User: How can a nanobody grip a site that mixes greasy side chains with polar groups and exposed backbone, where burying one kind of surface can strand the other without water? The target is 5-hydroxyisourate hydrolase from Bacillaceae.

Target: MSGKLTTHVLDTSIGRPASGILVELWRYEPKAGEFQKICEGRVKENGRFDKPLLEGTEMRTGRYEMLFHVYDYFQSQEVYQTEPPFYNVIPVSFGIADAAEHYHVPLLIAPGGYSTYRGS

Starting nanobody: EVQLVESGGGLVQPGGSLRLSCAASGGTSSNYVMGWFRQAPGKEREFVAAILVGIGFAAYADSVKGRFTISADNSKNTAYLQMNSLKPEDTAVYYCAKYDEAIPGDWGQGTLVTVSS

Structure prediction before any mutation:
Amino acid sequence: MSGKLTTHVLDTSIGRPASGILVELWRYEPKAGEFQKICEGRVKENGRFDKPLLEGTEMRTGRYEMLFHVYDYFQSQEVYQTEPPFYNVIPVSFGIADAAEHYHVPLLIAPGGYSTYRGS
Amino acid sequence: EVQLVESGGGLVQPGGSLRLSCAASGGTSSNYVMGWFRQAPGKEREFVAAILVGIGFAAYADSVKGRFTISADNSKNTAYLQMNSLKPEDTAVYYCAKYDEAIPGDWGQGTLVTVSS
């Protein structure tokens, strides 16, 4: 069975899922010499997507970047933010070295901080 | 299953301090979120603070920033909530929770904190 790429987003300022935050996934394509967008979506009310970001034949080794649209999310929550905002889009750069493994790359966010890690 | 036991609640005067503990057993995760919530009579349970155990990233509700500090001791599987400058509006049953990803999954039974003169 092939691996999967998954994430979840927790809004730590309220201790609840960051429902509706937009996440983009990009992959570096060596032949094109640039990152290309693979997919995007909005996190559901449980802080996850309904389906893995990558699964099956879409799981490929390589360089990846996830873009988390935190400014738009916090605006939708009516949270005060400066102009320009301290955070706009948080990029998380990571690699997939083994397409058979599960990669879980979550993000914990607040207006003034974030944390990410490789989860299980 | 994860079991959580809160302790440290009690009666304290306004301006006083208390330290709550939440001891976890049965879990196996190396990085996970522990949170504190509270519920006053007639109100819904509200978020107080959370910490990413292992890394130490912590966040607080606005109503407690600067007064409360969350911490964790991985060697004891215990999270702590240091509560300073307590006010009558902090009176509540305090619950700890271990998150299942973005959602509080396992809850303790609660410990009562009463702030009264």
């Amino acid at each position: 069975m092939s691996g999967k790429l998954t994430t979840h987003v927790l809004d730590t300022s309220i201790g609840r899922p960051a429902s509706g935050i937009l996440v983009e996934l990009w992959r570096y394509e060596p032949k094109a010499g640039e990152f290309q967008k693979i997919c995007e979506g909005r996190v559901k009310e449980n802080g996850r997507f309904d389906k893995p970001l990558l699964e099956g034949t879409e799981m490929r080794t390589g360089r990846y970047e996830m873009l988390f649209h935190v400014y738009d999310y916090f605006q939708s929550q009516e949270v005060y933010q400066t102009e320009p905002p301290f955070y706009n889009v948080i990029p998380v750069s990571f690699g997939i070295a083994d397409a058979a493994e599960h990669y879980h790359v979550p993000l914990l966010i607040a207006p003034g901080g974030y944390s990410t890690y490789r989860g299980s | 299953e994860v079991q959580l036991v809160e302790s440290g609640g009690g009666l304290v005067q306004p301006g006083g301090s208390l330290r709550l503990s939440c001891a976890a057993s049965g879990g196996t995760s190396s990085n996970y979120v522990m949170g504190w919530f509270r519920q006053a009579p007639g109100k819904e349970r509200e978020f107080v603070a959370a910490i990413l155990v292992g890394i130490g990233f912590a966040a607080y509700a606005d109503s407690v920033k600067g007064r409360f500090t969350i911490s964790a001791d991985n060697s004891k599987n215990t999270a702590y909530l240091q509560m300073n400058s307590l006010k009558p509006e902090d009176t509540a049953v305090y619950y700890c929770a271990k998150y299942d990803e973005a959602i509080p999954g396992d809850w303790g039974q609660g410990t009562l904190v009463t702030v009264s003169s």

Model: It has to match shape and chemistry together, covering nonpolar surface while giving buried polar groups a partner. All structures and binding outcomes here are computed, not measured. Numbering runs sequentially along each chain, without an antibody scheme. Each mutant is compared with the template, meaning the best design so far.

User: Which direction does binding move with L52->D + E101->D?

Model: Sharply downward, by prediction. In the template, binder L52 in CDR2 rests against target L108 and Y117, while binder E101 in CDR3 forms a salt bridge with target R48. The mutant has no reliable pose. Burying a charge at position 52 is a plausible cost, but the mutations are not separated.

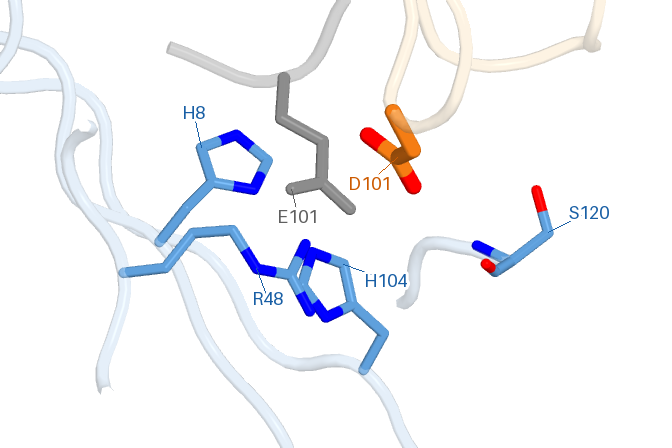
E101->D near target H8, R48 and H104, with the mutant overlaid on the template's pose (old side chain gray, new orange, target blue). Only one of the repeated predictions is pictured each time, with dashes for its possible hydrogen bonds; the description keeps to bonds found in a majority of the models.

User: Would A59->P + P104->A be a step backward?

Model: Yes, predicted binding worsens greatly. Binder A59 sits against target T12, and binder P104 only grazes target G15. The mutant cannot be placed confidently. Adding one proline and removing another could disturb either loop's backbone.

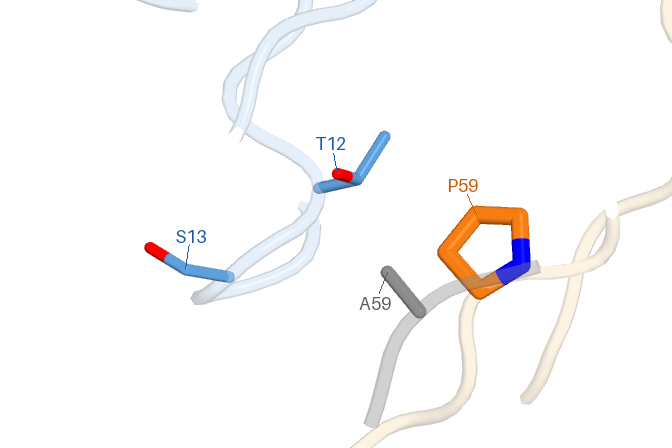
A59->P beside target T12 and S13.

User: Is Y99->F worth synthesizing for tighter binding?

Model: No, it is expected to bind far worse. Binder Y99 in CDR3 lies against target L10 and G15 and hydrogen-bonds to the G15 backbone. Phenylalanine lacks only the hydroxyl, yet no dependable pose remains, suggesting that this bond anchors the loop.

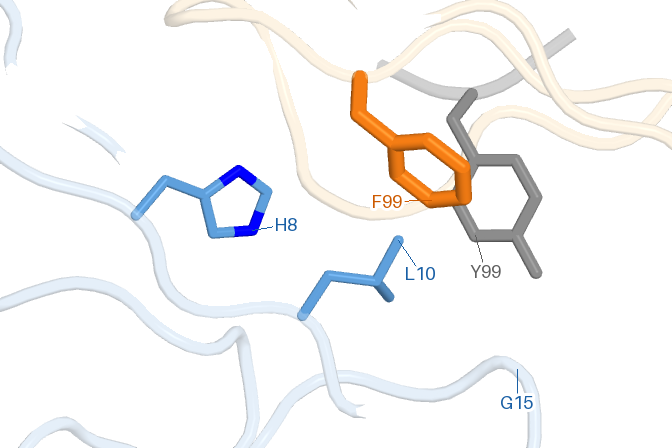
Y99->F among target H8, L10 and G15.

User: Is N31->I + E101->D likely to hurt the interaction?

Model: No, it is predicted to help, and this mutant becomes the template. Binder position 31 in CDR1 still touches target Y117, and D101 keeps glutamate's contact with target H8 and salt bridge with R48. Isoleucine may cover the aromatic ring better, or the shorter acid may lose less freedom on binding; the unchanged contacts cannot say which.

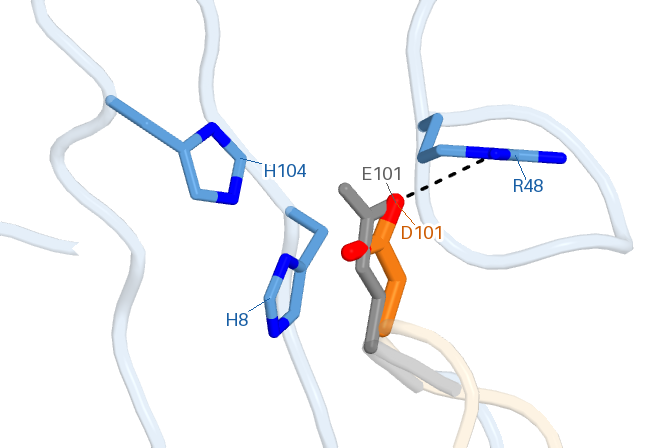
E101->D beside target H8, R48 and H104.

User: Assess whether A102->S damages binding.

Model: It does; modelled binding suffers. Binder A102 in CDR3 nestles against target L10 and P17. Serine keeps those contacts and adds hydrogen bonds to target H8 and the V9 backbone. These may not repay the cost of stripping water from a hydroxyl in such nonpolar surroundings.

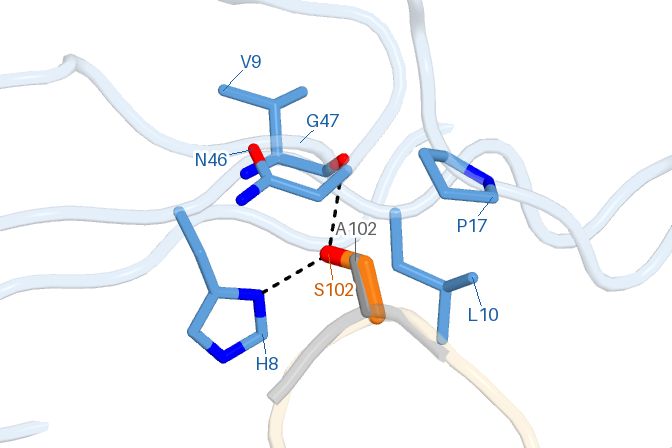
A102->S among target H8, V9, L10 and P17.

User: Does S29->I + I103->T hold onto the target as well as before?

Model: No, its predicted hold is much weaker. Binder S29 in CDR1 just brushes target S120, whereas I103 in CDR3 leans on target P17 and N46. A smaller, more polar threonine could weaken that packing, but with paired mutations and no trustworthy pose, the cause stays open.

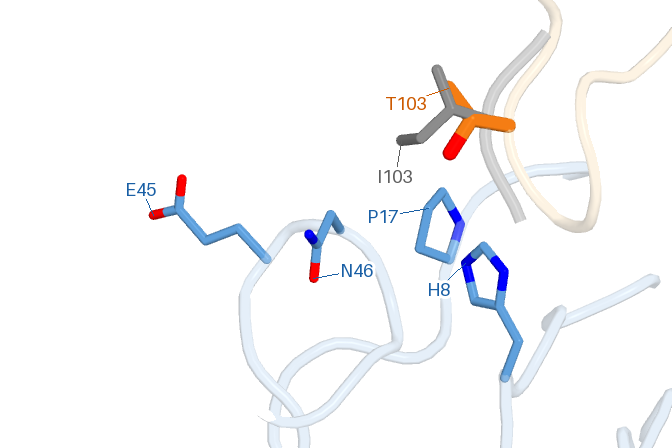
I103->T near target P17 and N46.

User: Which way does binding move with I31->Y?

Model: Nowhere much; the prediction stays about flat, and the template keeps I31. Either side chain contacts target Y117, so an aromatic ring seems to offer little beyond what isoleucine supplies.

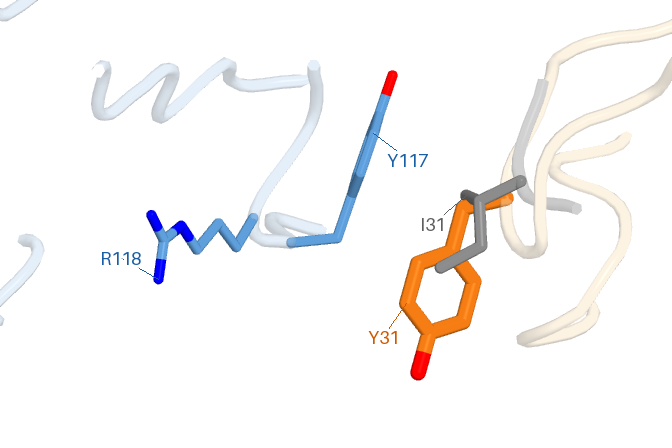
I31->Y beside target Y117 and R118.

User: Would Y99->W + D101->E set this binder back?

Model: Yes, computed binding falls steeply, with no convincing pose. Tryptophan is bulkier and lacks the hydroxyl that Y99 offers the target's G15 backbone. That is the likelier problem, since glutamate at binder position 101 pairs with target R48 in the starting design, though both mutations may contribute.

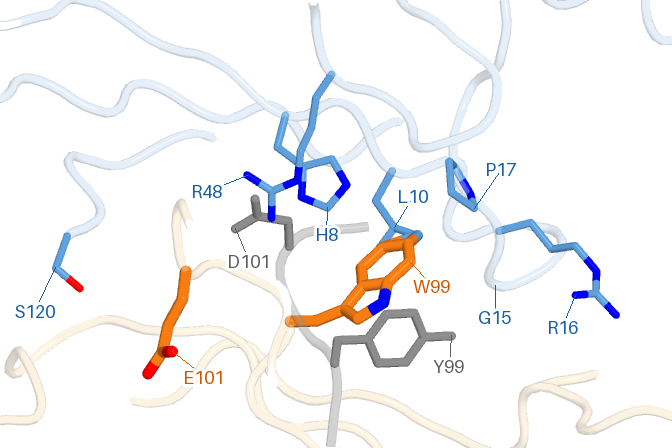
Y99->W + D101->E with target H8, L10, G15 and R48.

User: Is A59->G worth making if I want tighter binding?

Model: Yes, predicted binding improves, and G59 joins the template. Alanine in this CDR2 position presses on target T12, while glycine hardly reaches it. Less contact does not itself explain a gain; perhaps losing the methyl group relieves crowding or lets the backbone settle.

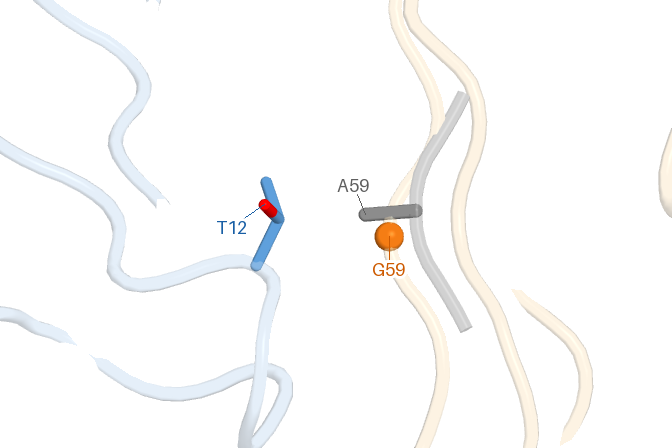
A59->G next to target T12.

User: Is L52->I likely to harm the interaction?

Model: Yes, severely, according to the prediction. Isoleucine still meets target L108 and Y117, but binder V33 loses its contact with target L10. Branching closer to the backbone may shift the neighbouring packing, so equal greasiness appears insufficient without leucine's shape.

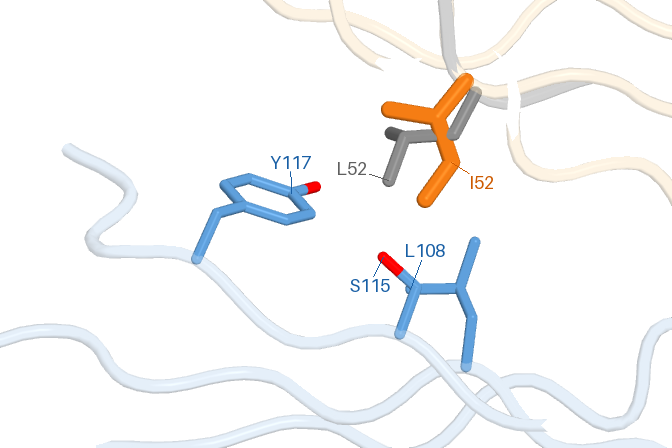
L52->I among target L108, S115 and Y117.

User: Assess whether L52->F + Y99->E damages binding.

Model: It does; predicted binding suffers badly, and the pose becomes uncertain. Phenylalanine may crowd the space leucine fills beside target L108 and Y117. Glutamate replaces the ring against target L10 with a charge and cannot normally donate tyrosine's hydrogen bond to target G15. Either could be responsible.

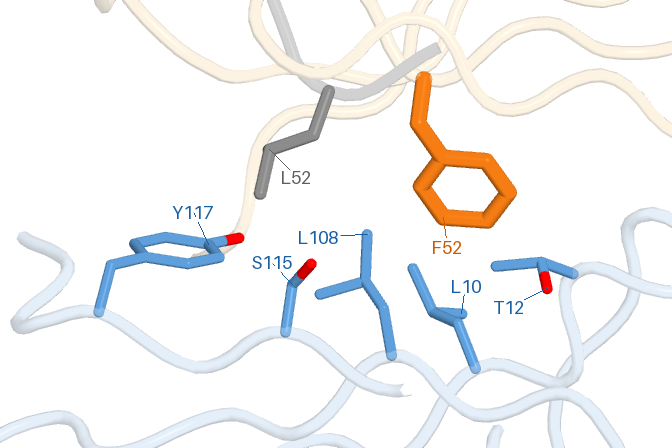
L52->F near target L10, L108 and Y117.

User: Does F57->Y + D101->Y still hold on as well?

Model: Yes, and even better in the model, so both mutations enter the template. Binder Y57 in CDR2 retains the ring's contacts with target T12, L108, G113, Y114 and S115 and adds a hydrogen bond to T12. Binder framework residue Y60 also gains a backbone-to-backbone bond with T12. Binder Y101 gives up the salt bridge but lies against target H8, R48 and now H104. The added bonds, the broader packing or both could explain the gain.

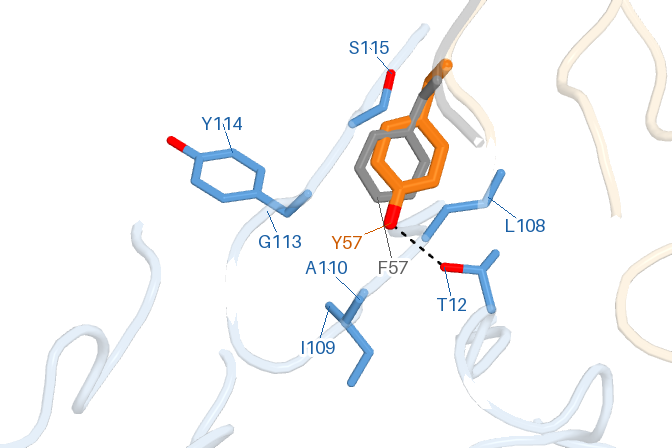
F57->Y among target T12, L108, G113, Y114 and S115.

User: Where does binding go with I55->L + I103->F?

Model: Downward, as computed. Binder position 55 in CDR2 touches target Y117 either way, while F103 keeps target P17 but loses N46. The flat ring may fit less well than isoleucine, although a cost from L55 cannot be excluded.

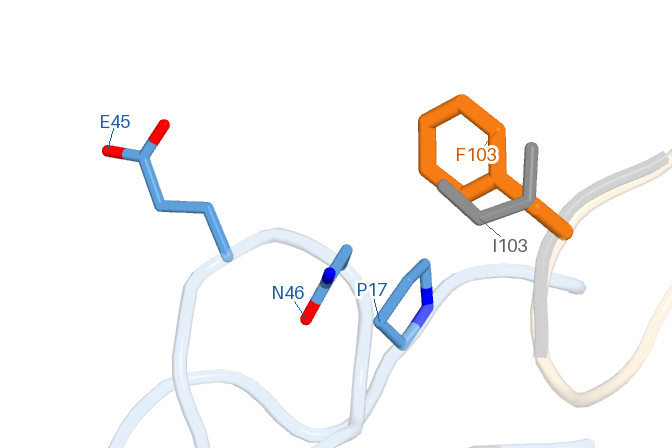
I103->F near target P17, E45 and N46.

User: Would Y57->T + I103->W be a step backward?

Model: Yes, a large predicted one. Binder T57 hydrogen-bonds to target S115 but gives up the ring's other contacts, and W103 touches target R16 and P17 instead of P17 and N46. Target T12 also loses its packing with binder F47 and its bond with binder Y60. This suggests a loosening around T12, though neither mutation is isolated.

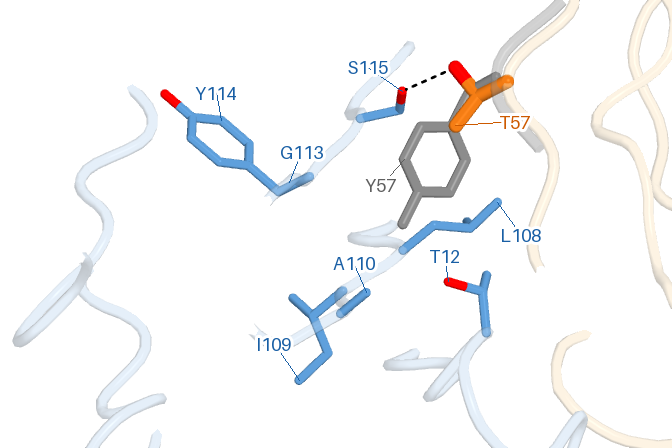
Y57->T with target T12, L108 and S115.

User: Is V33->L + A102->V worth synthesizing?

Model: No, it is expected to bind much worse. Binder L33 in CDR1 keeps target L10 and reaches L108, while V102 adds target G47 to alanine's contacts with H8, L10 and P17. More contact need not mean better fit: the larger side chains may overfill the space around L10.

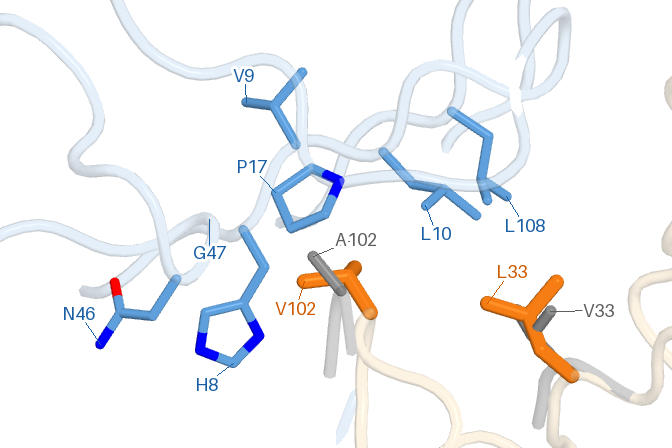
V33->L + A102->V around target H8, L10, P17, G47 and L108.

User: Is V33->F + Y57->F likely to hurt?

Model: Yes, the modelled interaction is far weaker. Binder F33 still touches target L10. F57 loses the hydrogen bond to target T12 and contact with G113 and Y114, and binder Y60's backbone bond disappears. Earlier templates accommodate F57, so bulk at position 33 may compound the missing hydroxyl.

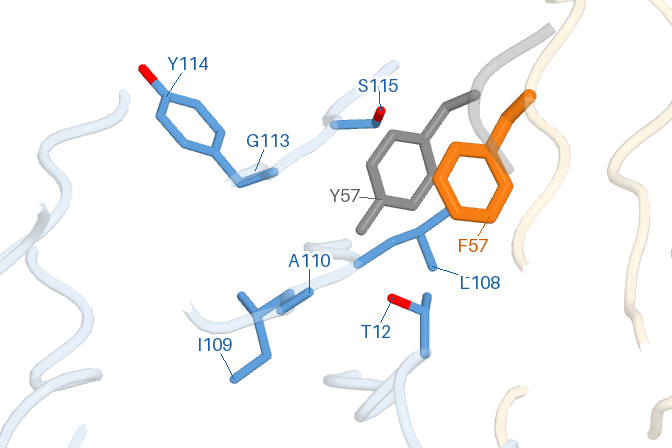
Y57->F among target T12, L108, G113, Y114 and S115.

User: Which design comes out best overall?

Model: The one carrying N31->I + F57->Y + A59->G + E101->Y. It is predicted to bind far better than the start, with a confidently modelled interface.

Its sequence: EVQLVESGGGLVQPGGSLRLSCAASGGTSSIYVMGWFRQAPGKEREFVAAILVGIGYAGYADSVKGRFTISADNSKNTAYLQMNSLKPEDTAVYYCAKYDYAIPGDWGQGTLVTVSS

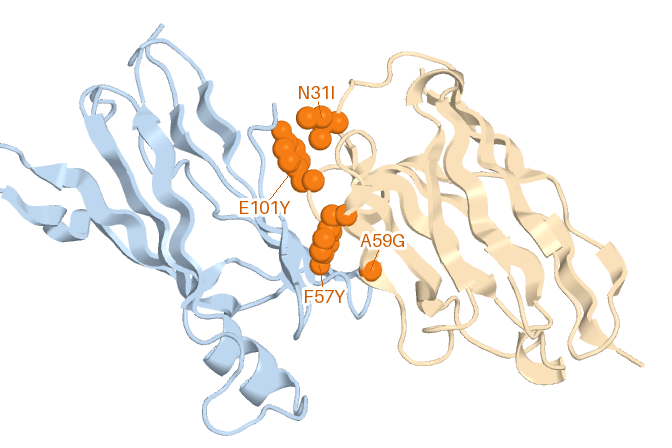
The final complex, with the target pale blue, the binder pale orange and side chains that differ from the start as orange spheres.

User: What does this target want from a binder?

Model: The predictions favor closely fitted nonpolar packing, secured by well-placed hydrogen bonds. Binder Y99 supplies both at target L10 and G15, and its hydroxyl appears essential. Around target T12, they favor binder Y57, framework F47, the backbone of Y60 and a glycine at 59.

Target L108 and Y117 suit leucine at binder position 52, with I55 and either isoleucine or tyrosine at 31 also covering Y117. Binder positions 33 and 102 seem best kept small and nonpolar beside target L10, and I103 spans target P17 and N46. Binder position 101 need not be acidic despite target R48, since tyrosine fits there in the best design.

The predictions argue against reshaping L52, replacing Y99 or putting serine at 102. Less directly, from paired mutations, they discourage extra bulk at 33, 102 or 103, proline at 59 and loss of the ring at 57.